# Substitutions in a minibinder against a DUF7674 family protein

The target is a DUF7674 family protein from Burkholderiales genera incertae sedis, possibly just one domain of it. The site is a mostly helical surface that includes a short loop, and the binder has 67 residues.

Target sequence: MTQAVQDIQFRATRAGAASVRGAALPLPSDFALFSEAPAPVLHQPQEVMALLAQACPSFAPEWLEHQRAHGHTLLYIAASAFAHHLLSLCKAGDASCFEAVAACLERAFRDGSQAVREFATIGVLEGVQNVWSSDGADADHFRRHLGSEGQRWWQSLTDFWSGKVPYVGYAA

Starting binder: MSIRQQFIEELMKKLSEVADEEEKEKLKKALQEMPSAELAEILAELARDPSEANKKEILKDVLKFVE

All structures and binding effects here come from computation, not measurement. Each step makes substitutions in the binder and compares the variant with the baseline, the best design so far.

## Step 1: D61S + E67Q

Consider D61S + E67Q. Does it raise, lower, or preserve predicted binding?

Result: Raises it, and this variant becomes the baseline. In the binder's helix 4, Ser61 keeps the hydrogen bond Asp61 makes to target His70 but stops packing against His70 and Ile77. Position 67, at the tail, has no lasting contact either way. The binder shifts, rearranging its hydrogen bonds around target Leu74 to Ser80. Both substitutions remove negative charge, but neither can be credited alone.

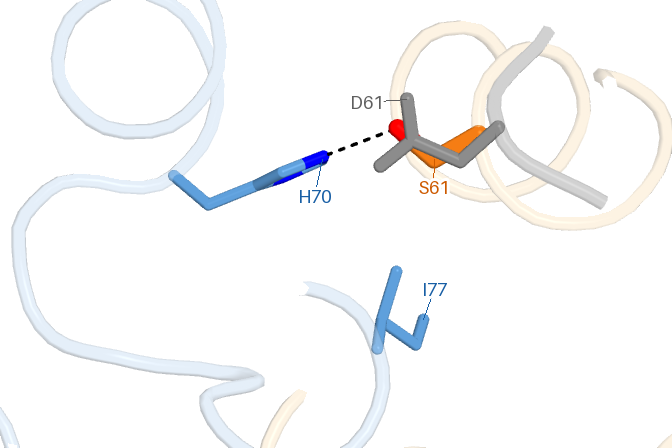
D61S beside target His70 and Ile77, with the old side chain gray, the new one orange and target residues blue. In every panel, a dashed line is a polar contact in that particular model; the discussion ignores those that don't recur across predictions.

## Step 2: E38F + E41L

Is the E38F + E41L variant worth pursuing for binding?

Result: No, it is predicted to bind far worse. Both positions lie in helix 3. Glu41 hydrogen-bonds to the backbone of target Leu74, Leu75 and Tyr76, which a leucine side chain cannot do. The binder adopts a different pose, with Leu41 against target Leu27. Phe38 keeps Glu38's contact with target Tyr76 but loses Ile77.

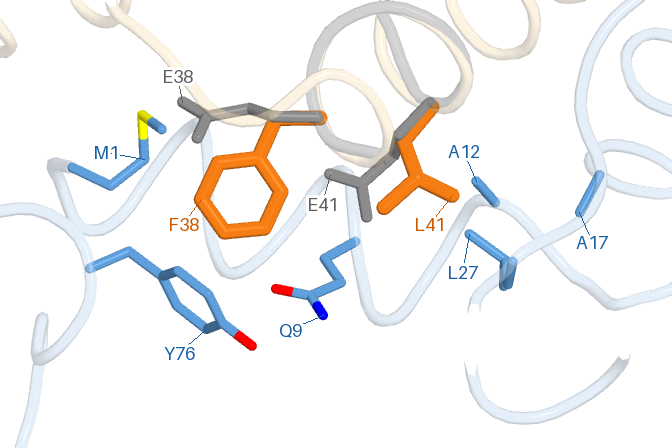
E38F + E41L in superimposed designs, with target residues including Leu27 and Tyr76.

## Step 3: A37Y + I58Y

What's the predicted binding outcome of A37Y + I58Y?

Result: A large reduction, with no reliable pose. In the baseline, Ala37 in helix 3 rests against target Tyr76, and Ile58 in helix 4 against target Leu74. Tyrosine may be too bulky for one or both spots.

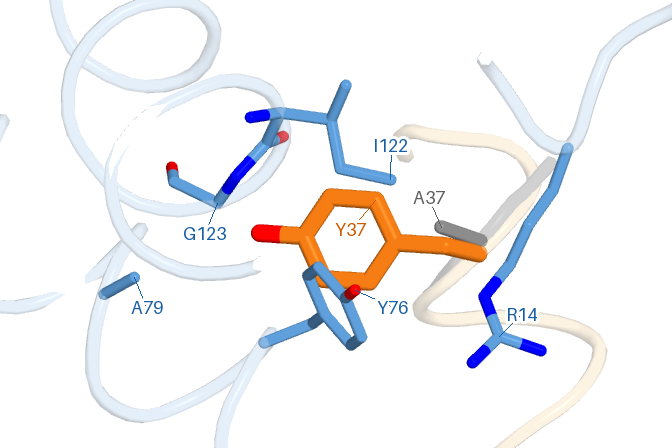
A37Y in superimposed designs, with target Tyr76, Ala79 and Ile122.

## Step 4: E41H + E45P

Predict the consequence of E41H + E45P for target engagement.

Result: Probably much weaker engagement, and the binder cannot be placed with confidence. Histidine lacks the carboxylate with which Glu41 accepts backbone hydrogen bonds. Glu45, a turn further along helix 3, lies against target Thr73 and Leu74, and proline there may distort the helix.

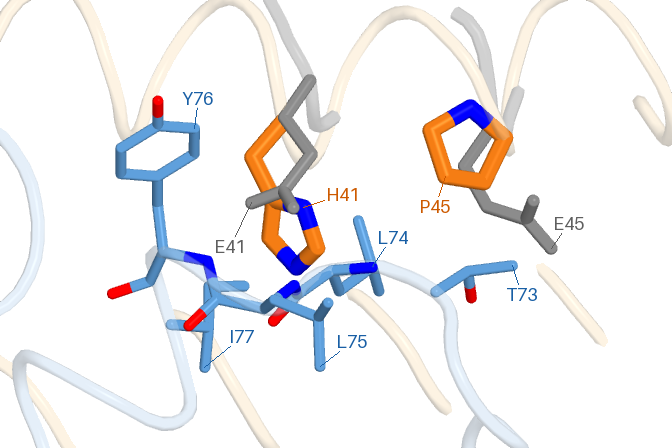
E41H + E45P in superimposed designs, with target Thr73 through Ile77.

## Step 5: E41L + V62M

Say we engineered E41L + V62M into the binder. Gain, loss, or no real change in predicted binding?

Result: A large loss, without a dependable pose. Val62 in helix 4 only grazes target Ile77, so losing Glu41's backbone hydrogen bonds seems the likelier cause, though the longer methionine could contribute.

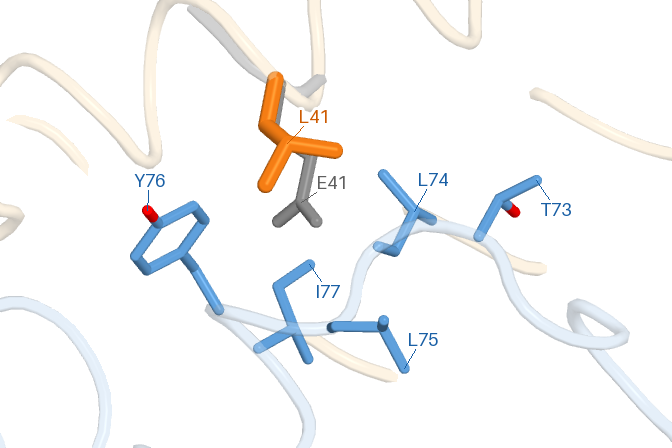
E41L in superimposed designs, with target Thr73 through Ile77.

## Step 6: E33Q + P35T + F65L

Sort E33Q + P35T + F65L into one of three predicted bins: stronger binder, weaker binder, or no change.

Result: Stronger binder, and the new baseline. Glu33 in helix 2 and Pro35 in the following loop only brush the target. Now Gln33 forms a backbone hydrogen bond with target Asn130, and Thr35 packs against Glu126 and Asn130. In helix 4, Phe65 contacts target Ala81 and His84, while Leu65 reaches Ile77, Ser80 and Ala81 and makes a backbone hydrogen bond with His84.

The pose shifts, bringing binder Met34 onto target Ile77 and restoring Glu38's hydrogen bond to target Ser80, while binder Lys64 loses its salt bridge to target Glu62. The broader contact may explain the gain, but no single substitution is isolated.

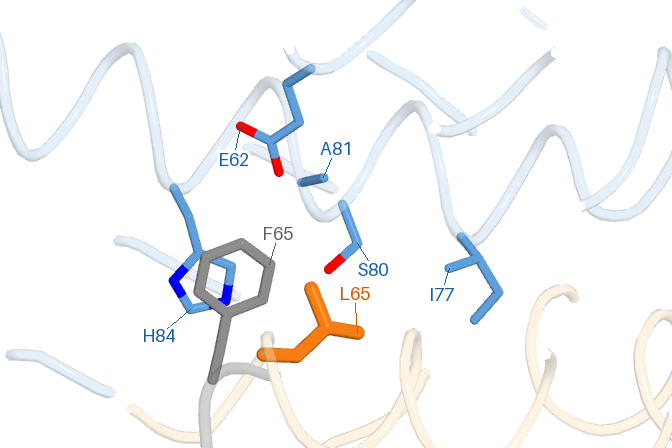
F65L with target Ile77, Ser80, Ala81 and His84.

## Step 7: F7R + L63I

Consider F7R + L63I. Does it raise, lower, or preserve predicted binding?

Result: Raises it, so both substitutions join the baseline. Neither position 7 in helix 1 nor position 63 in helix 4 touches the target consistently, before or after. The binder shifts and its Leu65 leaves target Ile77. The contacts do not explain the improvement.

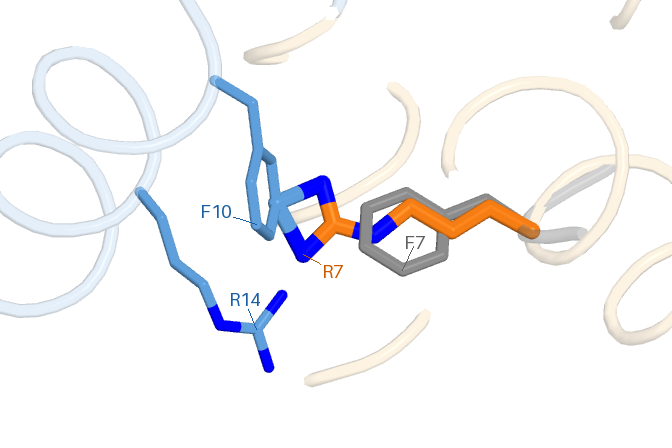
F7R in superimposed designs, with target Phe10 and Arg14.

## Step 8: E25A + T35S + S36P

Is the E25A + T35S + S36P variant worth pursuing for binding?

Result: Not for binding; the prediction is about the same, so the baseline stays. The smaller Ser35 only skims target Glu126 and Asn130, and Gln33 loses its bond to Asn130, while Leu65 regains target Ile77. Pro36, at the start of helix 3, gives up Ser36's faint contact with target Gln6. Position 25 in helix 2 stays off the interface. These edge contacts appear dispensable.

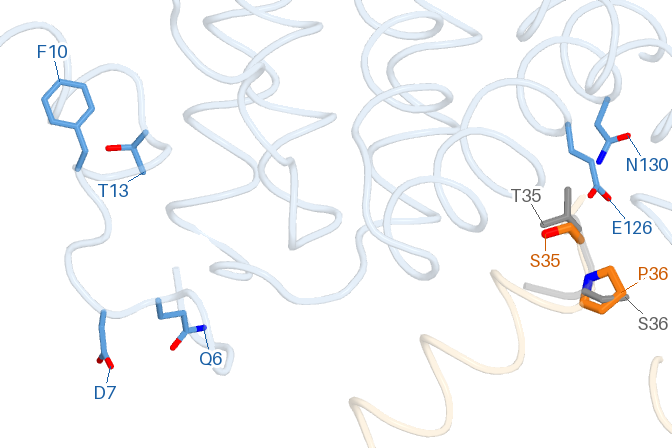
T35S + S36P with target Gln6, Glu126 and Asn130.

## Step 9: S2D + E41L

What's the predicted binding outcome of S2D + E41L?

Result: A large reduction, and no trustworthy pose emerges. Ser2, at the binder's amino end, has no stable target contact to lose. E41L has now fared badly with three different partners, which suggests that a hydrophobic side chain cannot replace Glu41's bonds to the target backbone at Leu75, Tyr76 and Ile77.

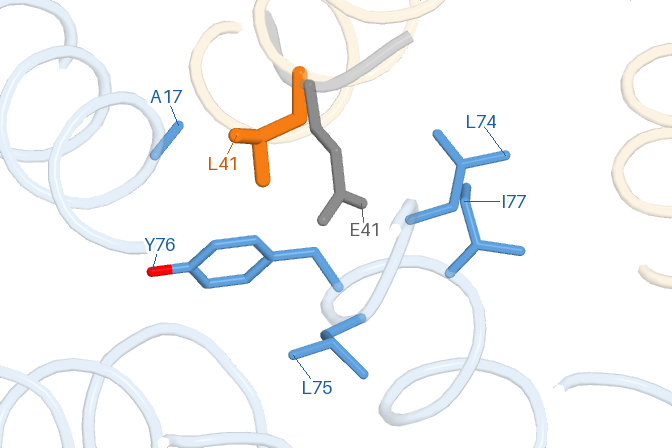
E41L in superimposed designs, with target Leu74 through Ile77.

## Step 10: M34S + Q67D

Predict the consequence of M34S + Q67D for target engagement.

Result: Probably no change in engagement, and the baseline stands. In the loop before helix 3, Ser34 loses Met34's packing against target Ile77 and just brushes Asn130. The binder shifts so that its Leu65 meets Ile77, perhaps compensating. Position 67 remains out of steady contact.

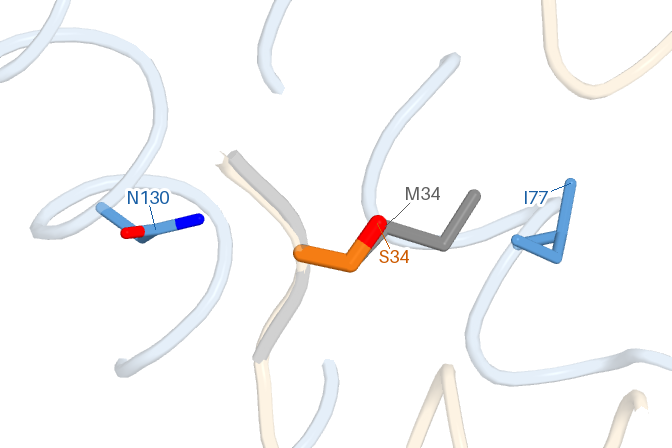
M34S with target Ile77 and Asn130.

## Step 11: I3E + E38M + I42T

Say we engineered I3E + E38M + I42T into the binder. Gain, loss, or no real change in predicted binding?

Result: No real change, so none is kept. Met38 loses Glu38's hydrogen bond to target Ser80 but packs against Tyr76, Ile77 and Ser80, suggesting that a long, flexible side chain can suffice. In the same helix, the smaller Thr42 only grazes target Leu74 and Ile77, where Ile42 presses on Ile77. Position 3 in helix 1 stays clear of the target. The pose shifts, and binder Gln33 and Thr35 lose their contacts.

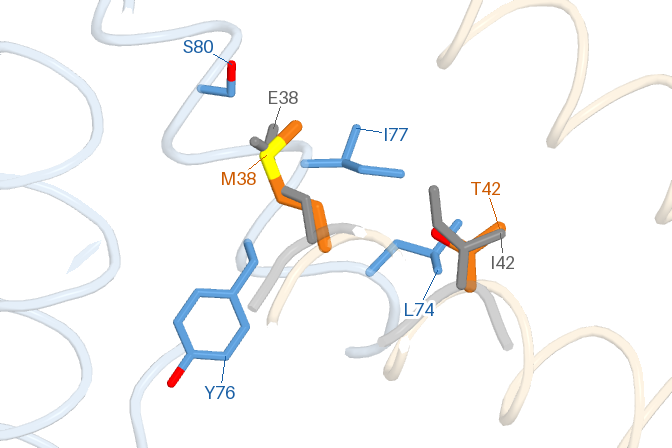
E38M + I42T with target Leu74, Tyr76, Ile77 and Ser80.

## Step 12: I3M + E38R + E45R

Sort I3M + E38R + E45R into one of three predicted bins: stronger binder, weaker binder, or no change.

Result: A much weaker binder, with no credible pose. Ile3 makes no steady contact, but Glu38 lies against target Tyr76 and Ile77, and Glu45 against Thr73 and Leu74. Arginine adds length and reverses the charge at both positions, and either change could be disruptive.

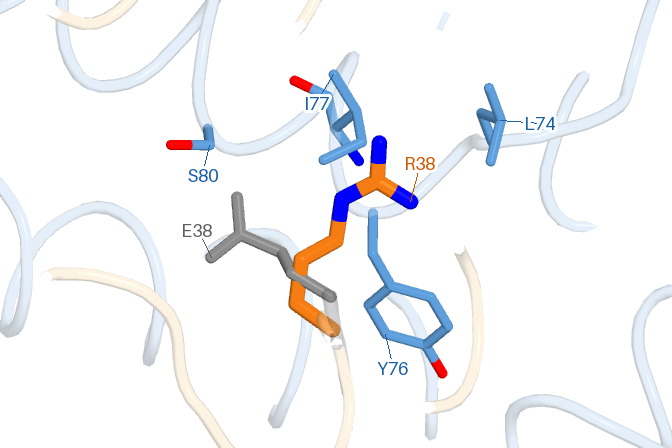
E38R in superimposed designs, with target Tyr76, Ile77 and Ser80.

## Step 13: M34S + A40M + E45Q

Consider M34S + A40M + E45Q. Does it raise, lower, or preserve predicted binding?

Result: Lowers it sharply. Gln45 keeps target Leu74 but loses Thr73, and in the shifted pose Glu41 loses its bond to the backbone of target Ile77. Ser34 again leaves Ile77, a change tolerated in step 10. Position 40 in helix 3 has no regular contact as alanine or methionine. Removing Glu45's charge is a plausible cause, although Met40 could act indirectly.

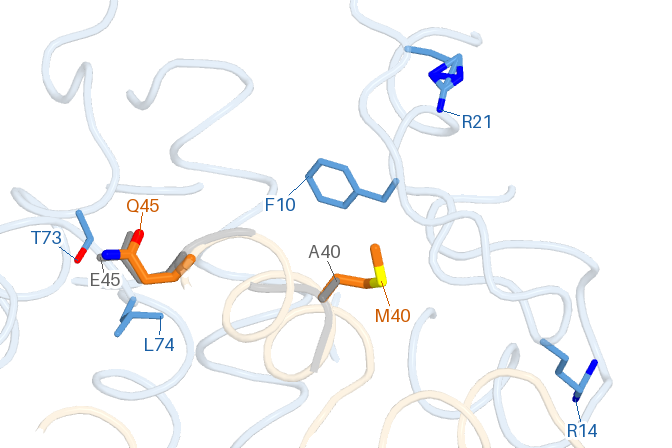
A40M + E45Q with target Arg14, Thr73 and Leu74.

## Step 14: S36P + E38Q + E45V

Is the S36P + E38Q + E45V variant worth pursuing for binding?

Result: No, its predicted binding is far worse. Gln38 still packs against target Tyr76 and Ile77, but hydrogen-bonds to Tyr76's backbone instead of Ser80. Val45 keeps Leu74 and loses Thr73, and binder Glu41 again loses its bond to Ile77 as the pose shifts. Pro36 leaves target Gln6, as it does without apparent harm in step 8. The pattern shared with step 13 points toward position 45, without clearing Gln38.

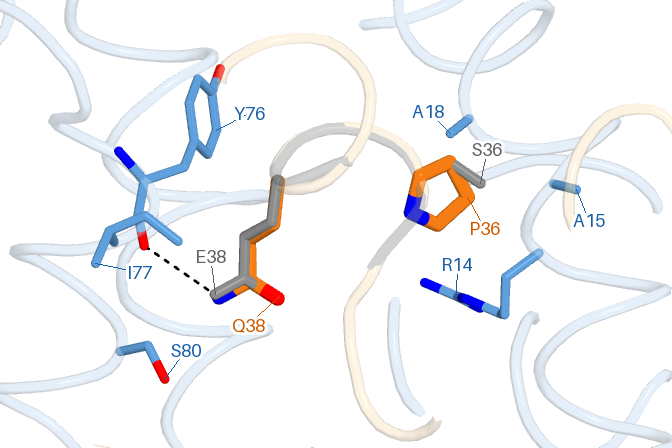
S36P + E38Q in superimposed designs, with target Tyr76, Ile77 and Ser80.

## Step 15: S2V + L65I

What's the predicted binding outcome of S2V + L65I?

Result: A reduction. Position 2 remains off the interface. In a shifted pose, Ile65 packs against target Ile77 and His84 but loses Leu65's contacts with Ser80 and Ala81 and its backbone hydrogen bond with His84. Isoleucine branches close to the backbone, which may fit this patch poorly.

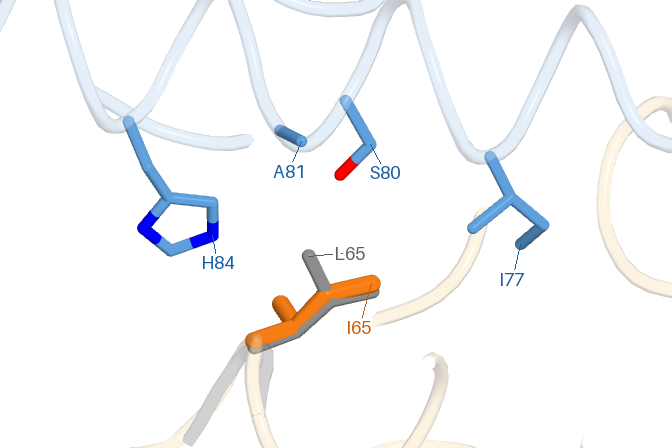
L65I with target Ile77, Ser80, Ala81 and His84.

## Step 16: R4Q + T35R + E41R

Predict the consequence of R4Q + T35R + E41R for target engagement.

Result: Probably much weaker engagement. Arg35 gives up Thr35's contact with target Asn130 but gains a salt bridge to Glu126 and a hydrogen bond to Ile122's backbone. Arg41 keeps only packing against target Tyr76, and other helix 3 contacts loosen as the binder shifts. Gln4 in helix 1 loses Arg4's slight touch on target Gln3. The new bonds apparently cannot offset losing Glu41's backbone hydrogen bonds.

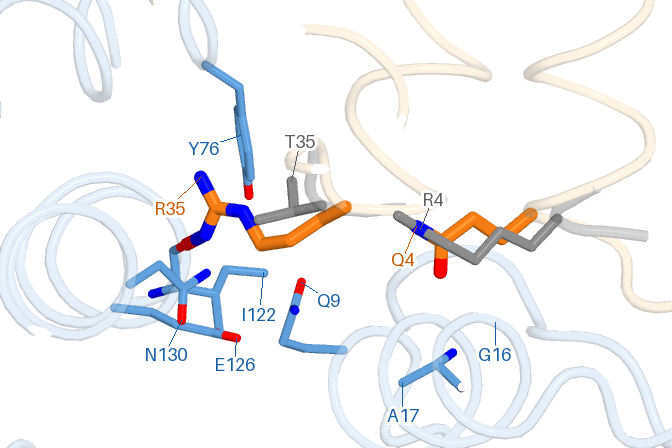
R4Q + T35R in superimposed designs, with target Ile122, Glu126 and Asn130.

## Step 17: R7K + L65Y

Say we engineered R7K + L65Y into the binder. Gain, loss, or no real change in predicted binding?

Result: No real change, and the baseline holds. Position 7 stays positive and without steady contact. Tyr65 keeps packing against target Ala81 and His84, and trades Leu65's Ser80 contact and backbone bond for a hydrogen bond to target Glu62. Binder Ser61 stops packing against target His70. An aromatic ring seems acceptable at position 65.

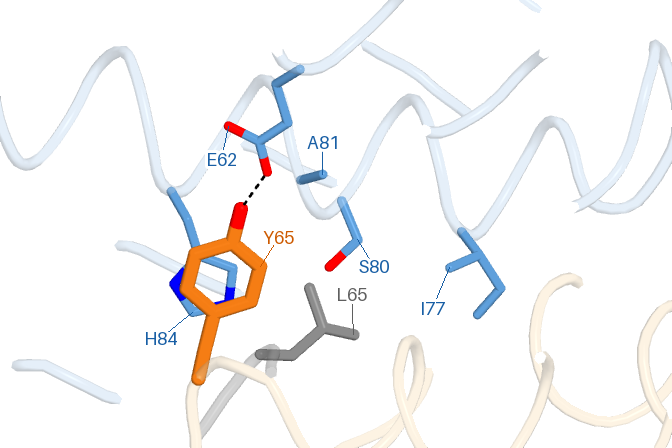
L65Y with target Glu62, Ala81 and His84.

## Step 18: E38M + A40V + R48K

Sort E38M + A40V + R48K into one of three predicted bins: stronger binder, weaker binder, or no change.

Result: No change, so these are not carried forward. Met38 again covers target Tyr76, Ile77 and Ser80, supporting the inference that Glu38's hydrogen bond is optional. Positions 40 and 48 in helix 3 make no lasting contact before or after.

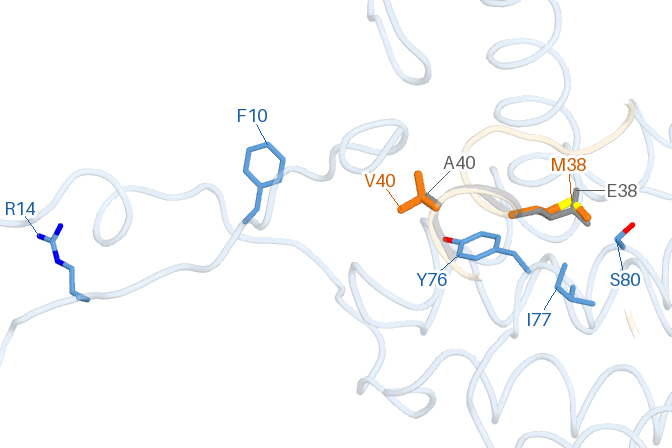
E38M + A40V with target Arg14, Tyr76, Ile77 and Ser80.

## What this target wants from a binder

The best design is the step 7 variant, carrying F7R + E33Q + P35T + D61S + L63I + F65L + E67Q. It is predicted to bind far better than the start, with a confidently modelled interface.

Final binder: MSIRQQRIEELMKKLSEVADEEEKEKLKKALQQMTSAELAEILAELARDPSEANKKEILKSVIKLVQ

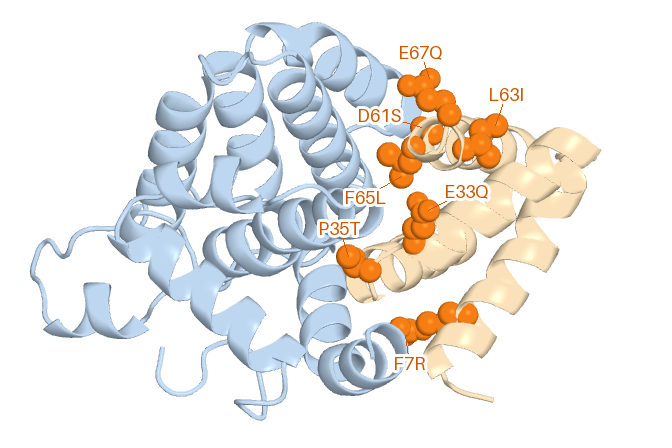
The final complex, with the target pale blue, the binder pale orange and side chains that differ from the start as orange spheres.

The predictions favor an interface built around target Thr73 to Ile77. Binder Glu41 hydrogen-bonds to the backbone at the start of a target helix, a natural place for a carboxylate, while Glu45 lies against the preceding loop. Every variant replacing either glutamate is predicted to bind far worse, although each also carries other substitutions.

Around that core, the predictions favor small Ala37 against target Tyr76, glutamate or methionine at binder position 38, and hydrophobic Ile58 against target Leu74. In helix 4, small, polar Ser61 suits target His70, and leucine or tyrosine at position 65 suits target Ala81 and His84. Binder positions 34, 35 and 42 appear to tolerate smaller polar side chains.

The changes to avoid, on these predictions, are replacing Glu41 or Glu45, putting tyrosine at both 37 and 58, and probably placing isoleucine at 65.